The target is ribosomal processing cysteine protease Prp.

Target sequence: MIRAVFGRDRVTVMGHAGYAPKGQDIVCAAASALVFALIGSLRQEENLREVVIRPGYVTAAAKGPCRAELELVRCGLAQLAAQYPQCVEVEGNCR

Starting nanobody, numbered sequentially along the chain: DVQLVESGGGLVQPGGSLRLSCAASESTFSDYLGAWYRQGPGEQRELVAVISAKGSTWYADSVKGRFTISRDNAKNMVYLLMSNLRPEDTAVYYCNRDDEEPWGQGTQVTVSS

Backbone model:
Amino acid sequence: MIRAVFGRDRVTVMGHAGYAPKGQDIVCAAASALVFALIGSLRQEENLREVVIRPGYVTAAAKGPCRAELELVRCGLAQLAAQYPQCVEVEGNCR
Amino acid sequence: DVQLVESGGGLVQPGGSLRLSCAASESTFSDYLGAWYRQGPGEQRELVAVISAKGSTWYADSVKGRFTISRDNAKNMVYLLMSNLRPEDTAVYYCNRDDEEPWGQGTQVTVSS
């Protein structure tokens, strides 16, 4: 299961979807795309404070305001959780 | 504003167990990730284990299956139960709310024959 934890200026995504074997897991691929889109956007805006990437763990944290970007990613992950409730869970908010 | 105090470290033989404790000064700590880090001699601080407010956990591969992170939100406590300890687990262990300043003094764990 992927667990996404949202805070005011950050998101932490941990675990694996377990939907399909590595390389065929469309749920993991979709979640990864959302997280790396956030990282890319924060980097382009010079608003990326920290990225930590480990096997089964990603944190991205902003320097300053990024509520719209975090809400976009949270919305996408929540839609994945609704479609694949055994694969994705979202907690926290971007306040 | 939040002060984190680590405790429970000590000297232990290989294969032994220790339980580390992290006490937070403020009740809002229960709303955050709790994390354990460690730093060995001459090494960079590494993330060891994470627990979310709702109890979801993550472990570094080097400790998976041997360490258990837990929390007691009513007491503002985060714990790390370390089992089957190895000499390479020797480090100062720090708790934090996911890489936030300031860091505490940590608690020393030494695994030695």
């Amino acid at each position: 299961m992927i667990r996404a934890v949202f805070g005011r200026d950050r998101v932490t995504v941990m675990g694996h979807a377990g939907y399909a074997p590595k390389g065929q897991d469309i749920v993991c691929a979709a979640a990864s795309a959302l997280v790396f889109a956030l990282i890319g956007s924060l980097r382009q805006e010079e608003n990326l404070r920290e990225v930590v990437i480990r096997p089964g763990y990603v944190t991205a944290a902003a320097k300053g305001p990024c509520r719209a970007e975090l809400e976009l990613v949270r919305c996408g992950l929540a839609q994945l959780a609704a479609q694949y409730p055994q694969c994705v869970e979202v907690e926290g908010n971007c306040r | 504003d939040v002060q984190l105090v680590e405790s429970g470290g000590g000297l232990v033989q290989p294969g032994g167990s220790l339980r580390l404790s992290c006490a937070a000064s403020e009740s809002t700590f229960s709303d955050y990730l709790g994390a354990w880090y460690r730093q060995g001699p001459g090494e960079q601080r590494e993330l060891v284990a994470v627990i979310s407010a709702k109890g979801s956990t993550w472990y570094a591969d080097s400790v998976k299956g041997r360490f258990t992170i837990s929390r007691d939100n009513a007491k503002n406590m985060v714990y790390l139960l370390m089992s089957n300890l190895r000499p390479e687990d020797t480090a100062v262990y720090y708790c934090n709310r996911d890489d936030e300043e300031p860091w505490g003094q940590g608690t020393q764990v030494t695994v030695s024959s």

All structures and effects here come from prediction rather than measurement, and real binding may differ.

The first step is A53->H + K54->H, in the binder's CDR2. A53 only grazes the target's E91, while K54 rests against it and forms a backbone hydrogen bond with it. We'd expect this variant to bind far more weakly than the starting design, which remains the incumbent. No reliable pose emerges. Rigid rings may fit poorly beside E91, though this step cannot separate the two mutations.

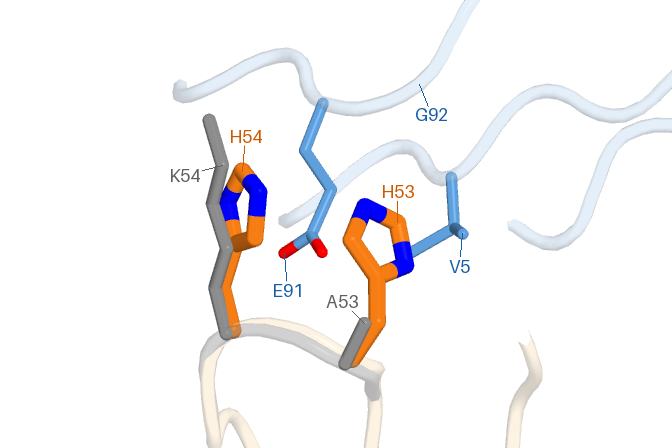
A53->H + K54->H near the target's V5, E91 and G92, with old side chains gray, new ones orange and target residues blue. The close-ups each come from a single predicted structure, whose polar contacts are dashed; the discussion ignores those that don't recur across predictions.

Next comes L33->I + K54->Y. L33, in CDR1, sits against the target's V5 and T12, and K54 against its E91. What follows is a large predicted loss of binding, so both are dropped. The binder has no convincing placement, and either the altered branching at 33 or the ring at 54 could be responsible.

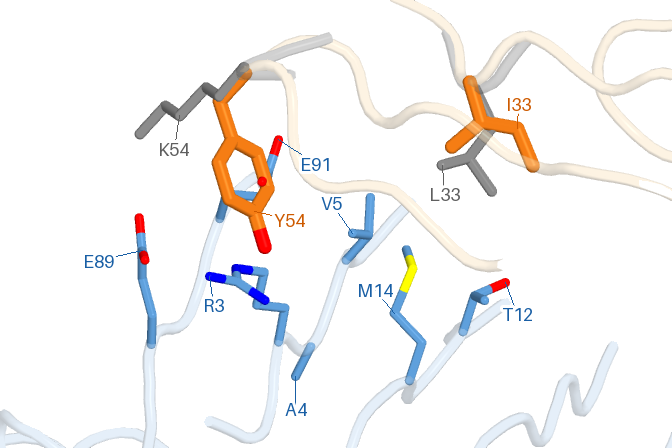
L33->I + K54->Y, with target residues including V5, T12 and E91.

D98->E lengthens a CDR3 residue that holds the target's R10 through a salt bridge and a backbone hydrogen bond. With it in place, modelled binding is stronger, and the variant becomes the incumbent. E98 keeps both links, lies against R10, and adds hydrogen bonds to the target's T12, Y57 and T59. The extra methylene probably brings the carboxylate within reach of those hydroxyl groups. Elsewhere, the binder's A53 gains a backbone hydrogen bond to E91.

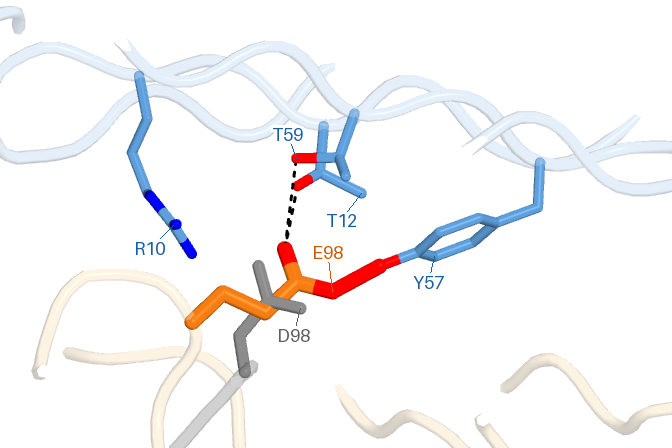
D98->E among the target's R10, T12, Y57 and T59.

D99->G removes the neighboring side chain, which only brushes the target's R8 and R10. Predicted affinity shows no real departure from the incumbent, so D99 stays. Glycine makes no lasting contact. The binder's E100 gains a salt bridge to R10 while E98 loses its backbone hydrogen bond there, and these shifts may cancel.

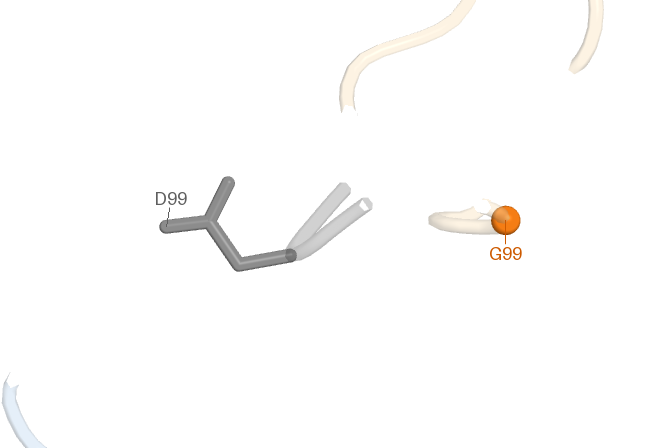
D99->G, with no target residue close enough to draw.

D31->W replaces a CDR1 residue that has a backbone hydrogen bond to the target's R95. The calculations find it roughly neutral for binding, and it is not kept. The tryptophan finds no stable partner, although the binder's Y32 now leans on the target's G7. A large side chain seems to add little without a surface to cover.

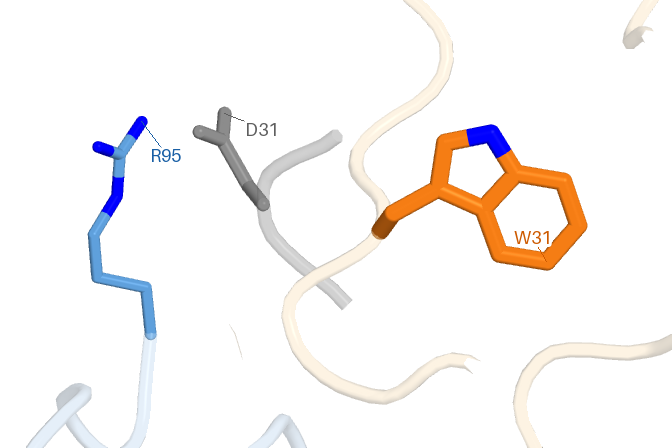
D31->W beside the target's R95.

W58->V shrinks a CDR2 residue that lies against the target's R54 and Y57 and hydrogen-bonds to the backbone of its P55. We'd expect much weaker binding, and W58 stays. The variant has no dependable pose, probably because valine supplies neither the broad face of the indole ring nor its hydrogen-bonding NH.

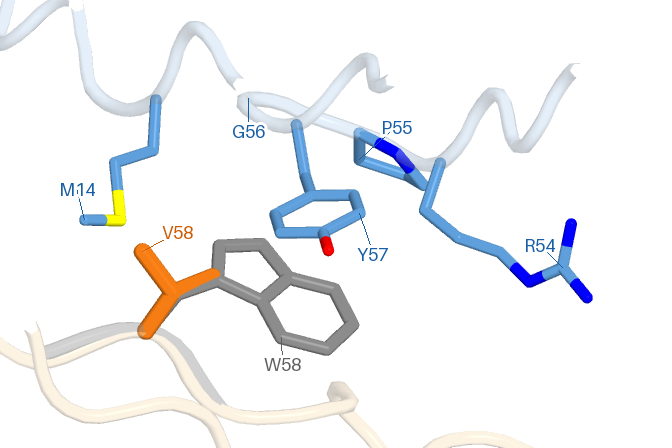
W58->V near the target's M14, R54, P55 and Y57.

D99->N swaps an acid for an amide at the position that skims the target's R8 and R10. The predicted result is enhanced binding, and the mutation joins E98 in the incumbent. N99 nestles against the target's E50 and hydrogen-bonds to it, while the binder's E100 gains salt bridges to the target's R10 and R49. Glycine also removed the charge without helping, so the benefit likely depends on the amide, which can donate a hydrogen bond to an acid that aspartate would repel.

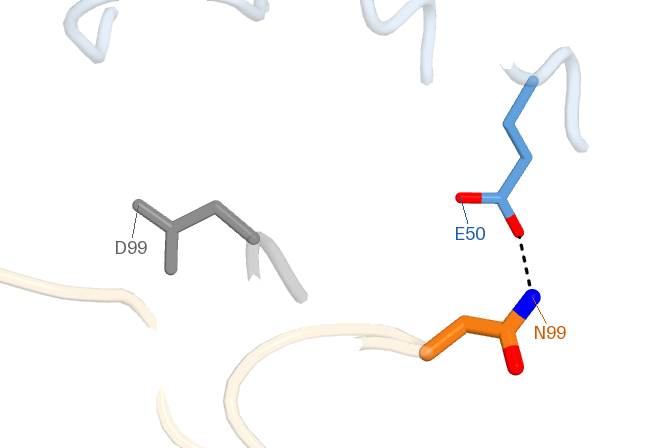
D99->N beside the target's E50.

S52->W enlarges a CDR2 serine that hydrogen-bonds to the target's E91. With tryptophan in place, computed binding is far weaker, so the serine is retained. No credible complex forms in the model, suggesting that this spot needs a small hydroxyl and has no room for an indole.

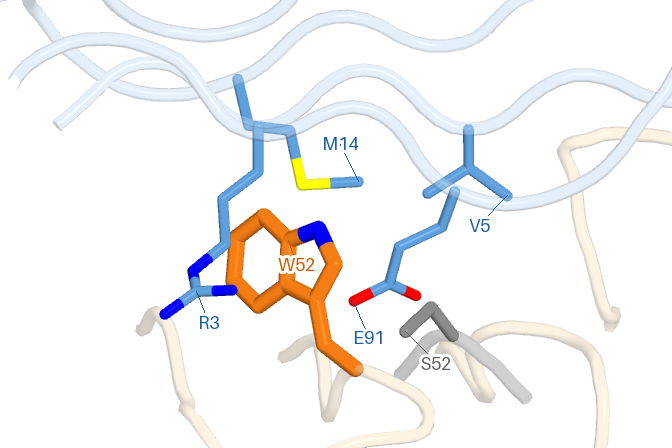
S52->W among the target's R3, V5, M14 and E91.

K54->H now appears alone, replacing the lysine that rests on the target's E91 and shares a backbone hydrogen bond with it. Predicted affinity declines steeply, and the mutation is discarded. With no reliable pose here either, this change may be enough to explain the first step. Histidine is shorter, stiffer and mostly uncharged, plausibly a poorer partner for glutamate.

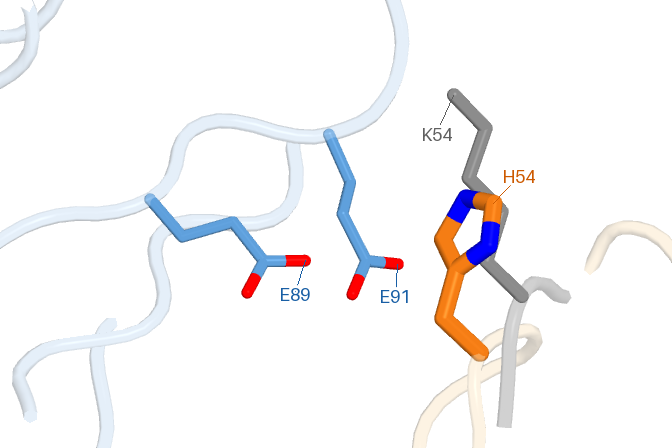
K54->H near the target's E89 and E91.

L33->I + S56->T alters the leucine on the target's V5 and T12, along with a CDR2 serine that touches and hydrogen-bonds to its R3. The calculations strongly disfavor this complex, and neither mutation is kept. The model cannot place the binder with confidence. Both new side chains branch close to the backbone, which may crowd a snug interface, but their separate effects are unknown.

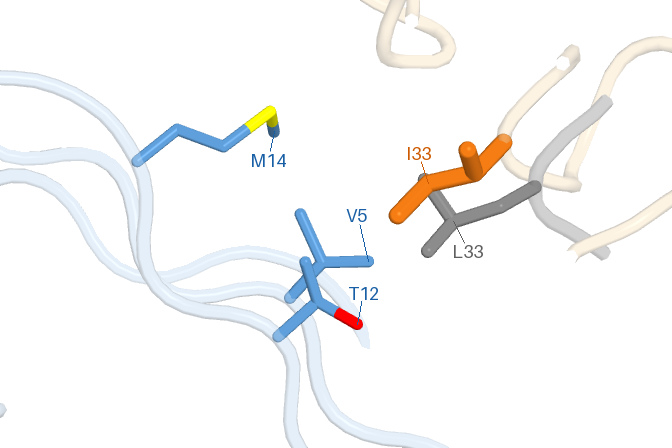
The L33->I mutation near the target's V5, T12 and M14.

S52->H + W58->I changes the serine bonded to the target's E91 and the tryptophan spanning its M14, R54, P55 and Y57. We'd expect far weaker binding, so the incumbent stands. There is no trustworthy pose. Enlarging 52 and shrinking 58 have each been costly alone, so both may contribute.

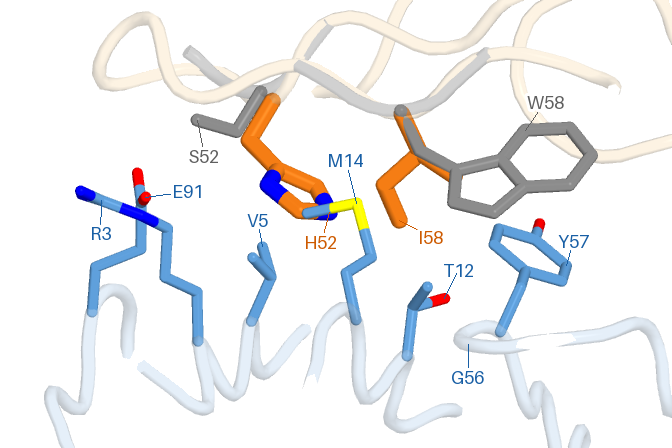
S52->H + W58->I, with target residues including V5, M14, Y57 and E91.

In S56->A + T57->I, the binder gives up the hydroxyl bonded to the target's R3 and changes a threonine that just reaches its M14. Modelled binding is enhanced, and both mutations are carried forward. A56 still sits against R3 without the hydrogen bond, and I57 remains marginal to M14. That bond is evidently dispensable, but the contacts do not explain the gain or show which mutation provides it.

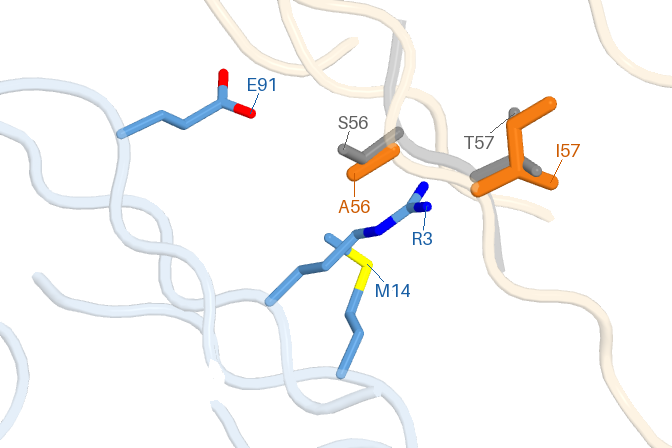
S56->A + T57->I near the target's R3, M14 and E91.

S52->R + G55->D + A56->T reworks CDR2. S52 touches the target's V5 and hydrogen-bonds to its E91, while G55 grazes its R3 and A56 rests on it. With these in place, predicted binding is much weaker, and all are dropped. No pose is convincing. Although the new charges look complementary to E91 and R3, each mutation adds bulk where space may be scarce.

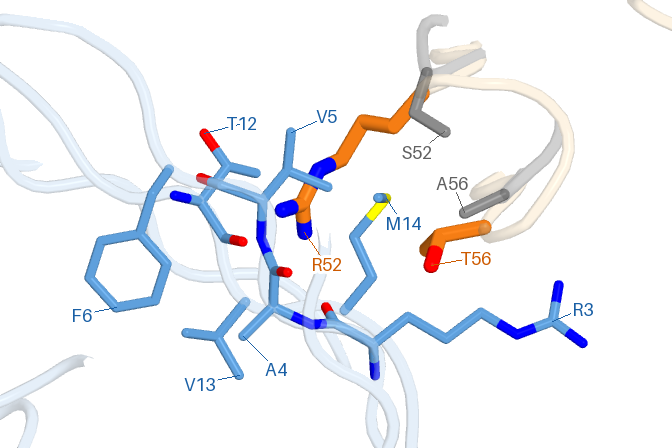
S52->R and A56->T, with target residues including R3, V5, T12 and M14.

L33->M + S52->R changes two residues that share the target's V5, with L33 also touching its T12 and S52 bonding to its E91. Computed affinity falls sharply, leaving the incumbent unchanged. Again the binder lacks a reliable placement. Crowding at 52 would fit every replacement tried there, though methionine may also play a part.

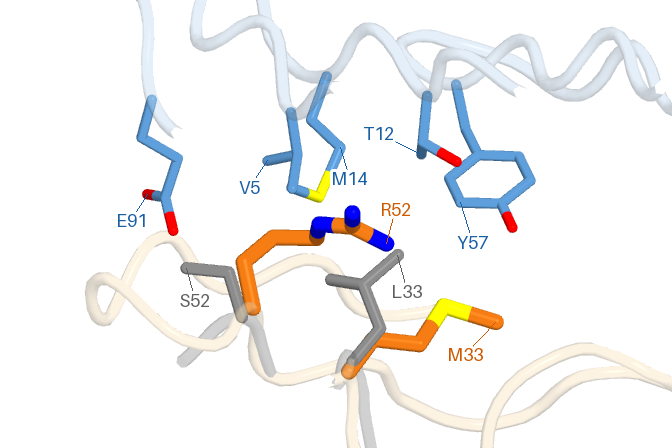
L33->M + S52->R near the target's V5, T12, M14, Y57 and E91.

G34->V + A53->P + K54->R spans two loops. G34, in CDR1, has no lasting target contact, A53 is at the fringe of the target's E91, and K54 holds E91 through packing and a backbone hydrogen bond. The calculations favor this complex, making it the new incumbent. The binder's R54 preserves lysine's contacts, P53 lightly touches the target's V5 and E91, and V34 stays off the target. E98 also gains packing against R10. Unlike histidine or tyrosine, arginine remains long, flexible and positive, and proline may steady the loop, but no single mutation can be credited.

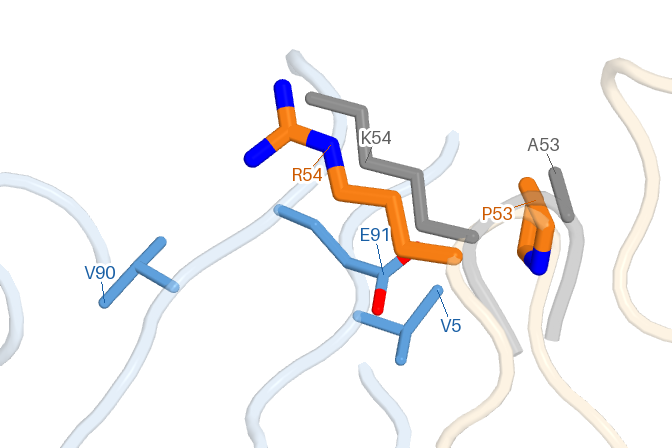
A53->P and K54->R near the target's V5, V90 and E91.

F29->L trims a CDR1 residue with no steady hold on the target. We'd expect weaker binding, so F29 stays. Leucine makes no lasting contact either, yet the binder's E98 loses its packing on the target's T12 and its hydrogen bonds to T12 and Y57. The phenylalanine may support the loops from within, indirectly positioning CDR3.

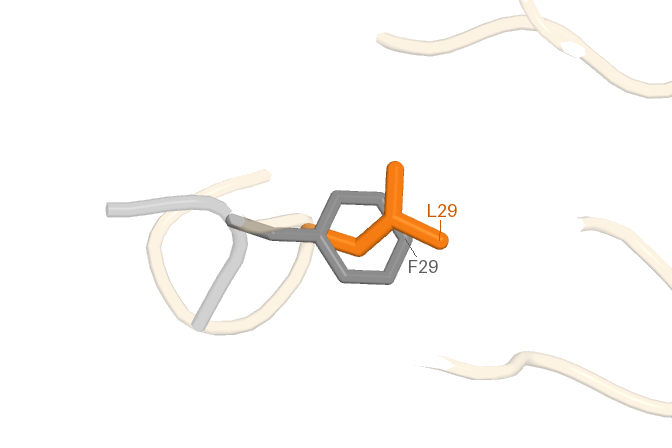
F29->L, with no target residue close enough to draw.

The best design overall carries G34->V + A53->P + K54->R + S56->A + T57->I + D98->E + D99->N. It is predicted to bind far better than the starting nanobody, with a confidently modelled interface.

Final sequence: DVQLVESGGGLVQPGGSLRLSCAASESTFSDYLVAWYRQGPGEQRELVAVISPRGAIWYADSVKGRFTISRDNAKNMVYLLMSNLRPEDTAVYYCNRENEEPWGQGTQVTVSS

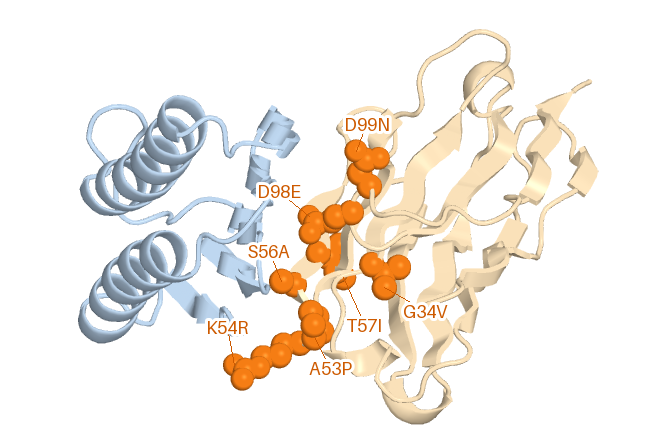
The whole final complex, with the target pale blue, the binder pale orange and side chains that differ from the start as orange spheres.

On this target, the predictions favor close packing across the strands bearing V5, T12, M14 and Y57, flanked by well-matched polar groups. The binder supplies that packing through L33, L47, V50 and W58, whose large ring also hydrogen-bonds to the target's P55 backbone. Near the target's E91, they favor a small serine at binder position 52 and a long, positive side chain at 54, while alanine or serine at 56 fits against the target's R3. In CDR3, they favor glutamate at 98 to reach the target's R10, T12 and Y57, a neutral amide at 99 for its E50, and an acid at 100 for its R10 and R49.

The predictions argue against bulk at binder position 52, rings at 54, and smaller replacements for W58 or F29. Changes to L33 and threonine at 56 also warrant caution, although they were only tried alongside other mutations.